The target is an antitoxin Xre/MbcA/ParS-like toxin-binding domain-containing protein from Zhongshania.

Target sequence, possibly a single domain of that protein: MTEQELISVAEFCGLDLCEISYTRVINAAYQLMDEDIGATQIWLTTAVSLFNEATPALHAKTKAGVDDVLTLIGRIEHGIFS

Starting nanobody (VHH), numbered sequentially along the chain: EVQLVESGGGLVQAGGSLRLSCAASGRTSGILTMGWFRQAPGKERTFVARIPWMGNKTYYADSVKGRFTISRDNAKNTVYLQMNSLKPEDTAIYYCAAMVSDAERGVVDYWGQGTQVTVSS

Modelled complex:
Amino acid sequence: MTEQELISVAEFCGLDLCEISYTRVINAAYQLMDEDIGATQIWLTTAVSLFNEATPALHAKTKAGVDDVLTLIGRIEHGIFS
Amino acid sequence: EVQLVESGGGLVQAGGSLRLSCAASGRTSGILTMGWFRQAPGKERTFVARIPWMGNKTYYADSVKGRFTISRDNAKNTVYLQMNSLKPEDTAIYYCAAMVSDAERGVVDYWGQGTQVTVSS
């Protein structure tokens, strides 16, 4: 992900890149969406039932929320079904 | 609650093709990813393929890459597994699975009843 692409996603999602954890969230979502910027923007701004219909971007505005979003992405990417 | 119903299994000659379908019903709005697993007689259930409900990145077991294709139709809440160049070692019960988010329960996995695929030489 280029620096310009990162800034574009962060602006679209209302995330402040001065906070390093937002870079982690955006990069993780970018990998989840197979390096598709448009899909990354859509995923981060689509409501999720797990987050009480908050978007991943909104949920990630707290430290605990960042961890929750990264955990969700990891579960989806690794496809571990019990 | 989510219910998964597989179809499309059967008997096919080696080298042949089958297409499996899995229809999801119930509380489908929380689906995160769906996939296929298989269990041969006397073996443990193993991963075959999965597809996230958003985005287009698909994942395959090495043993099926290039022969199997997973796809989805979100409007029908259905995933498909196109199986080409089938081999006797593909013989198994094929299970559909869904990873579903829920605000109260977190992420919950659902499984179908399975459909038998038998590949004869």

Every structure and every effect on binding described here comes from computation, not from experiment.

Against the target, the p.Pro52Ile mutant is predicted to perform better than the starting design. Pro52, in the binder's CDR2, touches only target Ile76. Isoleucine keeps that contact and adds target Leu32, so its longer reach probably suits this hydrophobic patch. Binder Lys57 also gains a salt bridge with target Glu77. This mutant becomes the reference, the best design so far and the base for further mutations.

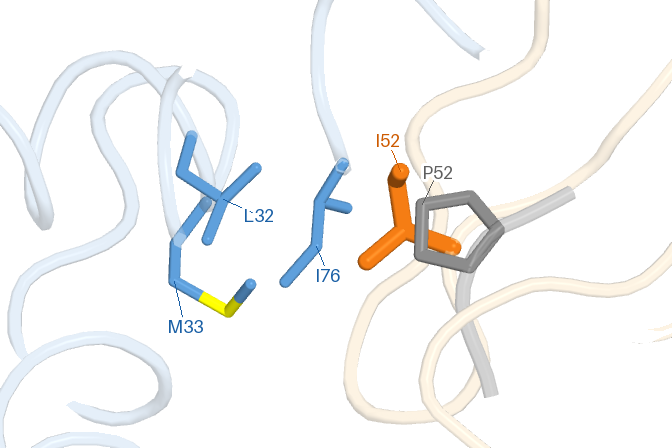
The p.Pro52Ile site with target Leu32, Met33 and Ile76, showing the old side chain in gray, the new one in orange and target residues in blue. Each close-up shows one of several predicted models, with close polar atoms joined by dashes; some don't hold up in repeat predictions, and the text doesn't count them.

Compared with the reference, p.Leu32Ala + p.Val107Leu is predicted to reduce affinity sharply. In the reference, binder Leu32 in CDR1 rests against target Ile76, and binder Val107 in CDR3 against target Arg75. The mutant cannot be placed reliably on the target, so its contacts are unknown and neither mutation can be singled out. Both are dropped.

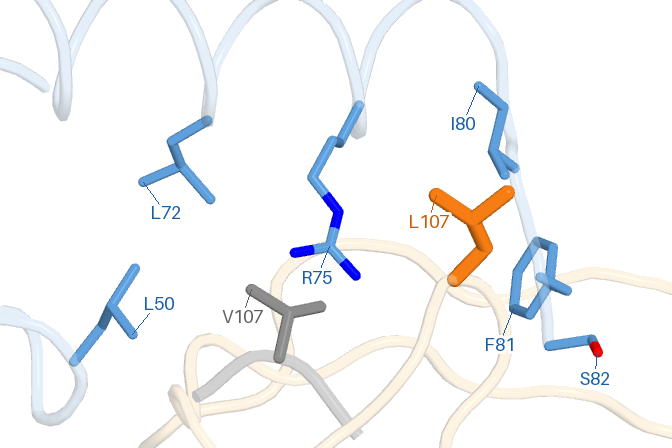
The p.Val107Leu site, overlaid on the reference pose, with target Leu50, Leu72, Arg75 and Ile80 to Ser82.

With p.Met54Leu, the binder may well hold the target much as before. Methionine and leucine at this CDR2 position both lie against target Trp43 and Thr46. One hydrophobic side chain replaces another of similar volume and meets the same partners, which fits the neutral result. The reference keeps Met54.

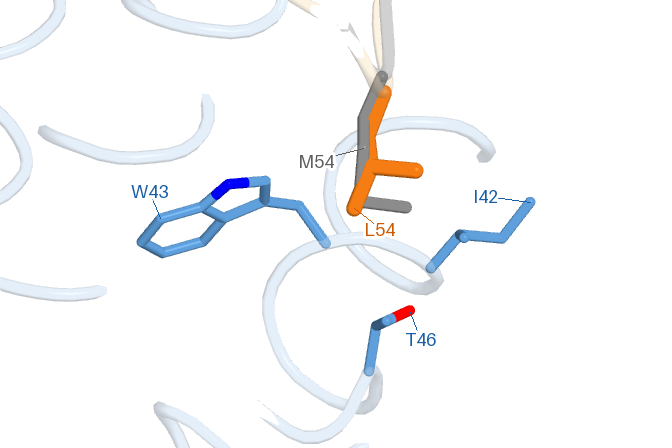
The p.Met54Leu site with target Ile42, Trp43 and Thr46.

Our calculations indicate that p.Met54Val strongly favors complex formation. Valine retains target Trp43 and Thr46 and adds Ile42, while binder Ile52 and Lys57 both pick up target Met33. Binder Arg50 and Lys57 each lose a hydrogen bond to the target backbone. Valine is shorter than methionine or leucine and branches at the beta carbon, which may let the loop settle closer to the target's nonpolar surface. Val54 joins the reference.

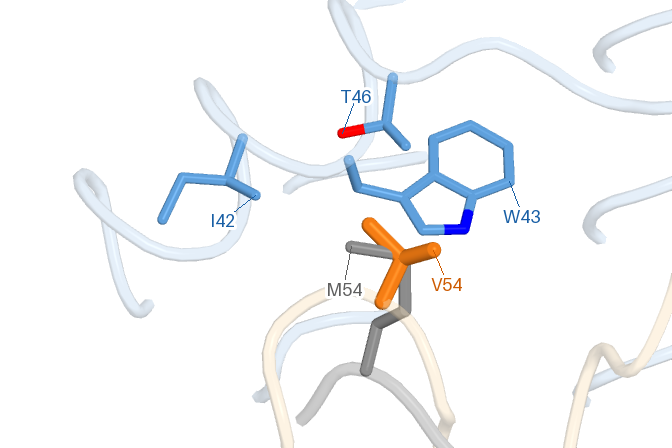
The p.Met54Val site with target Ile42, Trp43 and Thr46.

With p.Gly55Lys, the modelled complex seems much more loosely bound. Gly55 in CDR2 only grazes target Ala39, whereas lysine reaches target Met33 and forms a salt bridge with Asp36. Farther away, binder framework residues Phe37 and Phe47 lose target Ile80 and Phe81, respectively. Glycine may permit a loop shape that lysine disturbs, at a cost the salt bridge cannot repay. Gly55 stays.

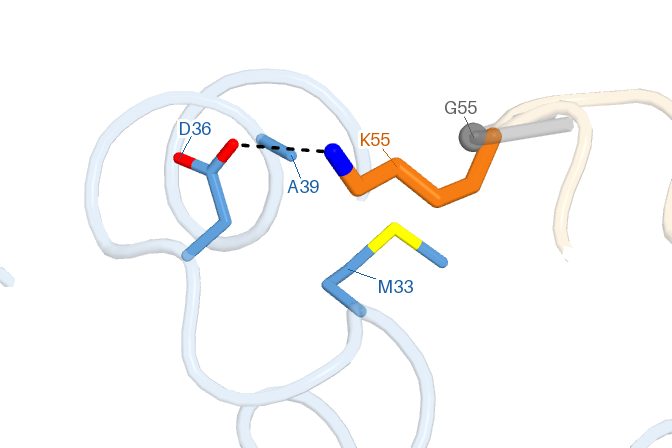
The p.Gly55Lys site, with the old binder overlaid on the new pose, beside target Met33, Asp36 and Ala39.

The p.Leu32Lys + p.Gly55Leu mutant is predicted to perform far worse than the reference. Binder Leu32 lies against target Leu72 in the reference, and Gly55 skims target Ala39, but no dependable arrangement emerges for the mutant. A charge beside a hydrophobic residue could be costly, and so could another side chain in place of Gly55. The pair cannot separate these possibilities and is discarded.

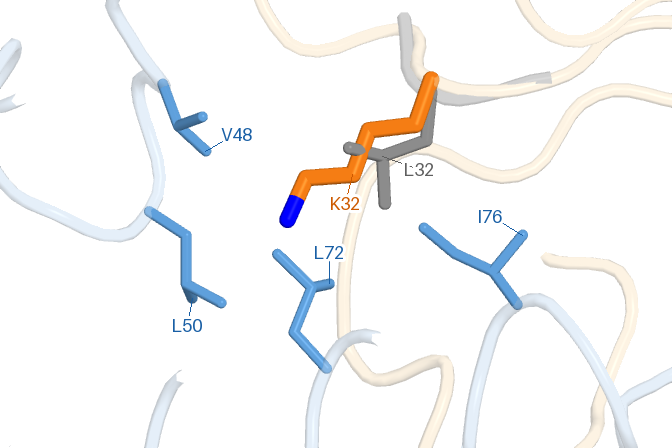
The p.Leu32Lys site, overlaid on the reference pose, with target Val48, Leu50, Leu72 and Ile76.

Relative to the reference, p.Leu32Ile is predicted to preserve affinity. The binder's side chain trades target Leu72 for Ile76, and binder Ala103 gains a contact with target Asn52. Exchanging one aliphatic partner for another appears to be an even trade. The reference retains leucine.

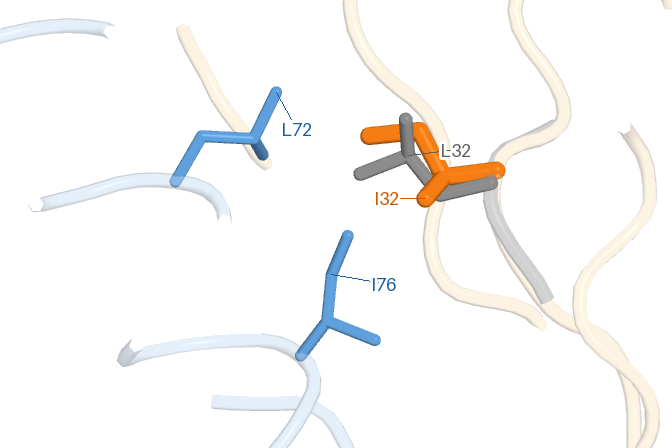
The p.Leu32Ile site with target Leu72 and Ile76.

With p.Ala97Leu + p.Gly106Met, the binder may well bind much less avidly. Both positions are in CDR3. Ala97 touches target Phe81, but leucine meets Ile80 instead, while methionine at 106 only brushes target Leu50, as glycine does. Binder Ser101 swaps its hydrogen bond to the backbone of target Leu50 for one to Ser49. The added bulk may displace the loop, though either mutation could be responsible. Neither is kept.

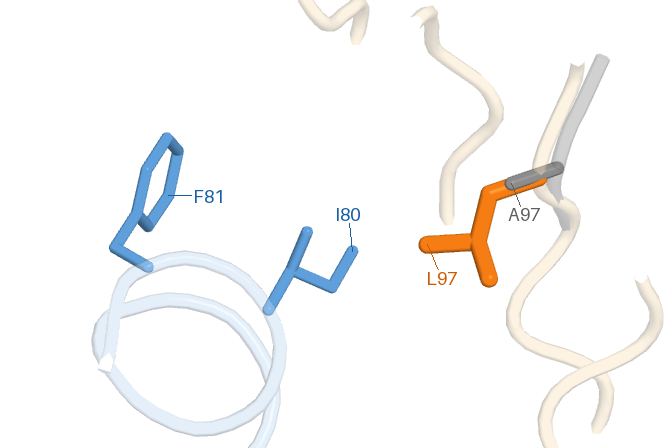
The p.Ala97Leu site with target Ile80 and Phe81.

The calculations suggest that p.Gly106Tyr disfavors complex formation. Despite its large ring, tyrosine makes no more than glycine's glancing contact with target Leu50. Binder Arg105 gains a salt bridge with target Asp68, but Ser101 loses its hydrogen bond to the target Leu50 backbone and Ile52 loses target Ile76. The ring seems to rearrange its surroundings while contributing little itself. Gly106 remains.

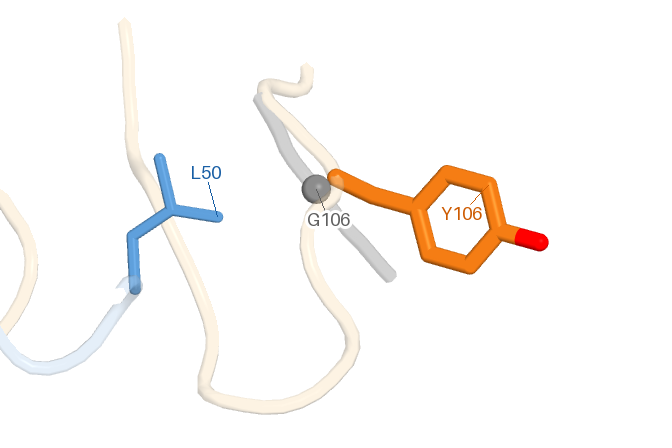
The p.Gly106Tyr site with target Leu50.

With p.Val107Ile, the predicted complex seems about as tightly bound as the reference. Binder Val107 leans on target Arg75 and hydrogen-bonds to it through its own backbone. Isoleucine keeps the contact without the hydrogen bond, and its extra carbon finds no new partner. Either beta-branched residue appears to serve, and valine is retained.

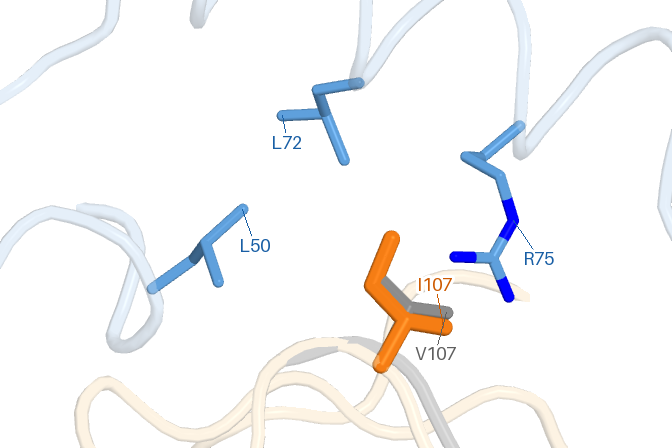
The p.Val107Ile site with target Leu50, Leu72 and Arg75.

Against the target, the p.Thr33Val + p.Asp109Tyr mutant is predicted to perform far better than the reference. In CDR1, binder Thr33 touches target Phe81, and valine adds Ile76. In CDR3, binder Asp109 touches target Ile80, and tyrosine adds Phe81. Binder Phe47 and Tyr59 also gain target Ser82. Replacing a hydroxyl and a carboxylate with less polar groups plausibly suits this hydrophobic cluster, although the pair alone cannot apportion the credit. Both mutations enter the reference.

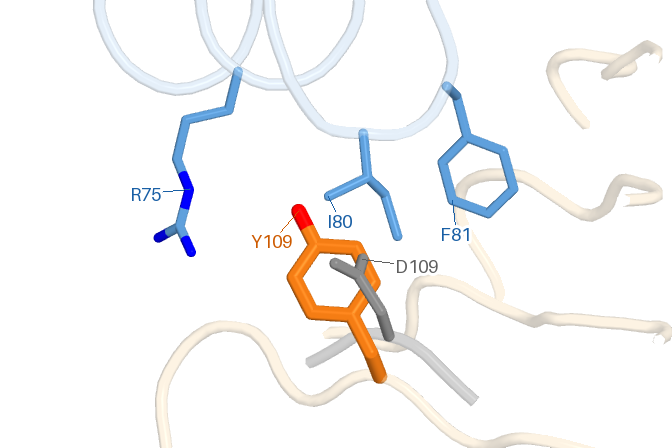
The p.Asp109Tyr site with target Arg75, Ile80 and Phe81.

Compared with this reference, p.Ala97Val is expected to reduce affinity. The methyl group of binder Ala97 touches target Phe81, yet the larger valine has no lasting contact with the target. Binder Val107 also loses target Leu50. There may be room here for little more than a methyl group, so alanine stays.

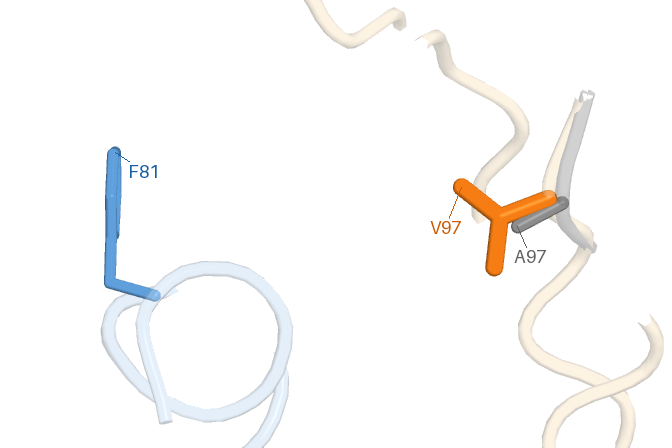
The p.Ala97Val site with target Phe81.

With p.Ala97Arg, the binder may well grip the target far less avidly. Arginine reaches target Ile80 as well as alanine's partner Phe81, but binder framework residue Trp111 loses Ile80. A long, charged side chain probably crowds this nonpolar site and is costly to strip of water. Touching more residues need not mean fitting better, and the mutation is dropped.

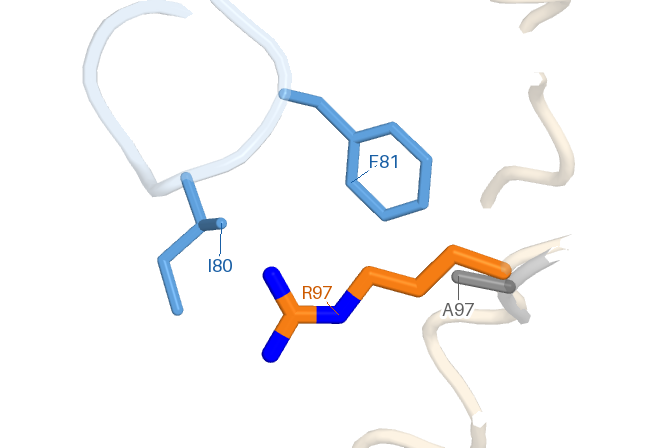
The p.Ala97Arg site with target Ile80 and Phe81.

Our calculations indicate that p.Ile52Phe works against complex formation. Phenylalanine meets the same target residues as isoleucine: Leu32, Met33 and Ile76. Elsewhere, binder Tyr109 gains a hydrogen bond to the target Ile80 backbone, but Val33, Ala103 and Val107 lose target Ile76, Asn52 and Leu50, respectively. Isoleucine may be near the best size, reaching farther than proline without shifting its neighbors as the ring seems to. Ile52 is kept.

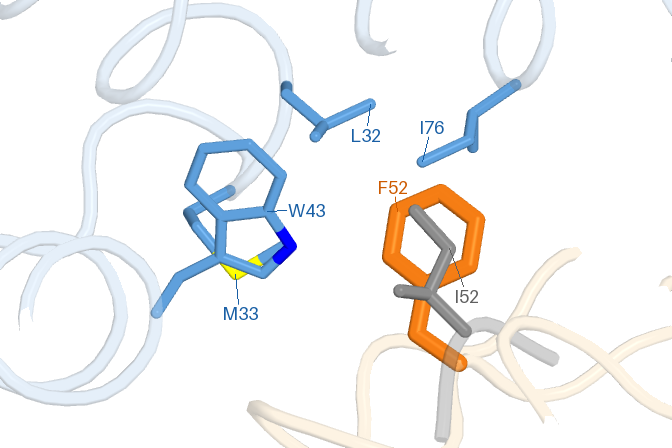
The p.Ile52Phe site with target Leu32, Met33, Trp43 and Ile76.

With p.Arg50Tyr, the modelled complex seems more loosely bound. Arginine and tyrosine at this CDR2 position both lie against target Phe81, so the direct contact does not explain the difference. Nearby, binder Lys57 loses target Asp34, and Tyr59 leaves target Ser82 and hydrogen-bonds to the backbone of target Leu32. Those shifts may contribute. The reference keeps Arg50.

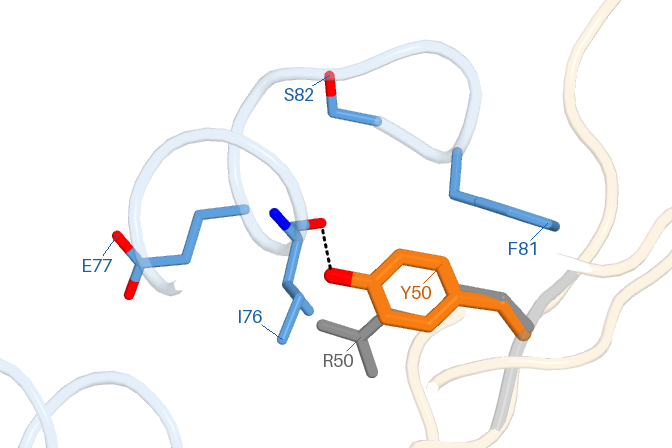
The p.Arg50Tyr site with target Ile76, Glu77, Phe81 and Ser82.

The p.Tyr59Glu mutant is predicted to perform on par with the reference. Tyr59 in CDR2 rests on target Ser82, which glutamate scarcely reaches. Since a ring can give way to a negative charge with so little effect, this contact is probably peripheral. Tyrosine remains in place.

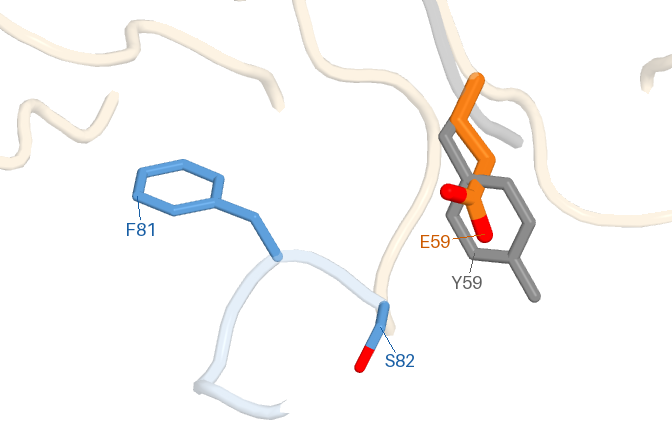
The p.Tyr59Glu site with target Phe81 and Ser82.

Relative to the reference, p.Arg50Met + p.Tyr109Phe is predicted to lower affinity greatly. Binder Arg50 touches target Phe81, whereas methionine meets Gly79 and Ile80. Binder Tyr109 covers target Ile80 and Phe81, whereas phenylalanine makes no persistent contact. Binder Val33 loses Phe81 too, and Phe37 loses both Ile80 and Phe81. The enclosure around the target's ring appears to come apart, but either mutation could be the cause. Both are set aside.

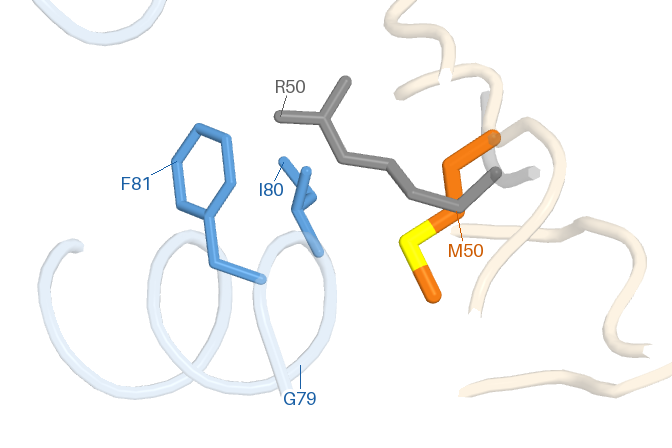
The p.Arg50Met site with target Gly79, Ile80 and Phe81.

With p.Val54Phe + p.Ser101Asp, the binder may well bind far less avidly. Phenylalanine keeps target Trp43 but exchanges valine's Ile42 and Thr46 for Met33, which binder Ile52 and Lys57 both lose. In CDR3, aspartate keeps serine's hydrogen bond to the target Leu50 backbone and adds one to that of Ser49. An oversized ring or a partly buried charge could each outweigh the extra bond. Neither mutation is carried forward.

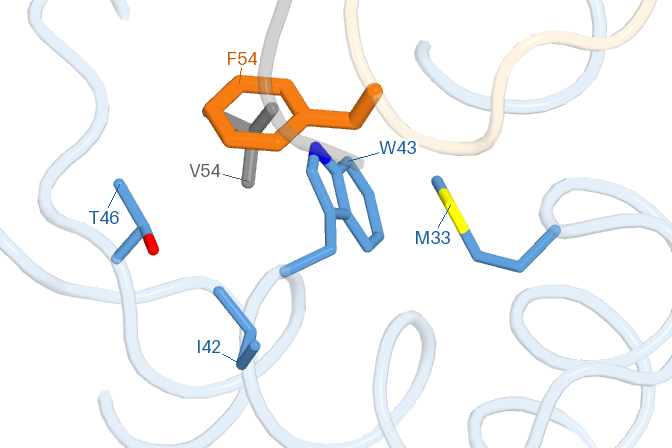
The p.Val54Phe site with target Met33, Ile42, Trp43 and Thr46.

The calculations suggest that p.Val33Thr strongly disfavors complex formation. This reversion restores the binder's original threonine while leaving Tyr109 in place. Threonine keeps target Phe81 but loses valine's contact with Ile76, and binder Phe47 and Tyr59 lose target Ser82. The two side chains are nearly the same shape, so the likely problem is a hydroxyl where a methyl would meet hydrophobic partners. Val33 therefore matters in its own right and is retained, while the separate contribution of Tyr109 is unknown.

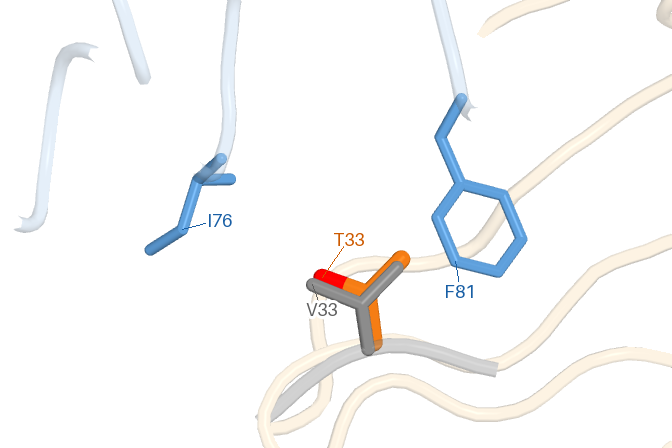
The p.Val33Thr site with target Ile76 and Phe81.

The best design overall carries p.Thr33Val + p.Pro52Ile + p.Met54Val + p.Asp109Tyr. It is predicted to bind far better than the starting nanobody, and its interface is modelled with confidence.

Final sequence: EVQLVESGGGLVQAGGSLRLSCAASGRTSGILVMGWFRQAPGKERTFVARIIWVGNKTYYADSVKGRFTISRDNAKNTVYLQMNSLKPEDTAIYYCAAMVSDAERGVVYYWGQGTQVTVSS

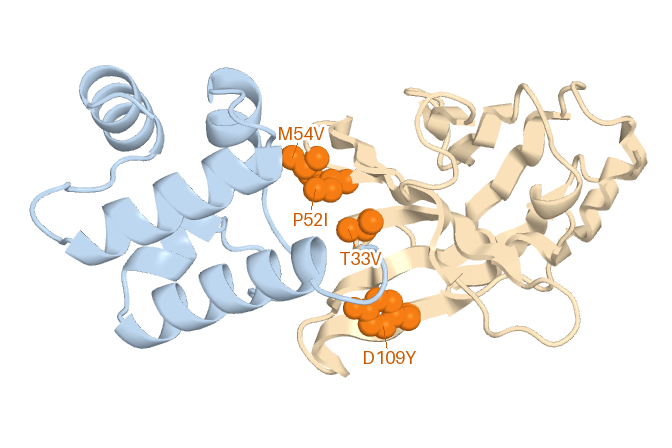
The whole final complex, with the target in pale blue, the binder in pale orange and the side chains that differ from the start as orange spheres.

The predictions favor a binder that closely surrounds target Ile76, Ile80 and Phe81, mostly with nonpolar surface. Binder Val33 and Met99 span Ile76 and Phe81, while Phe37 and Tyr109 span Ile80 and Phe81. Binder Phe47, Arg50, Ala97 and Trp111 complete the enclosure. The clearest preferences here are valine over threonine at binder position 33 and a small alanine at 97. Arg50 and Tyr109 are also worth keeping, though the evidence for tyrosine comes only from paired mutations.

In CDR2, the predictions favor beta-branched aliphatic side chains of the right size: isoleucine at 52 against target Leu32, Met33 and Ile76, and valine at 54 against target Ile42, Trp43 and Thr46. Polar contacts accompany this packing, with binder Lys57 pairing with target Asp36, and binder Ser101 and Ala103 hydrogen-bonding to the backbone of target Leu50 and Ser49, respectively. There is some latitude at binder positions 32 and 107, which accept isoleucine, and at 59, which accepts glutamate.

The predictions argue against a hydroxyl at binder position 33, an aromatic ring at 52, larger side chains at 97, and bulky replacements for Gly55 or Gly106. On this target, a new salt bridge or hydrogen bond is not expected to make up for disturbed hydrophobic packing.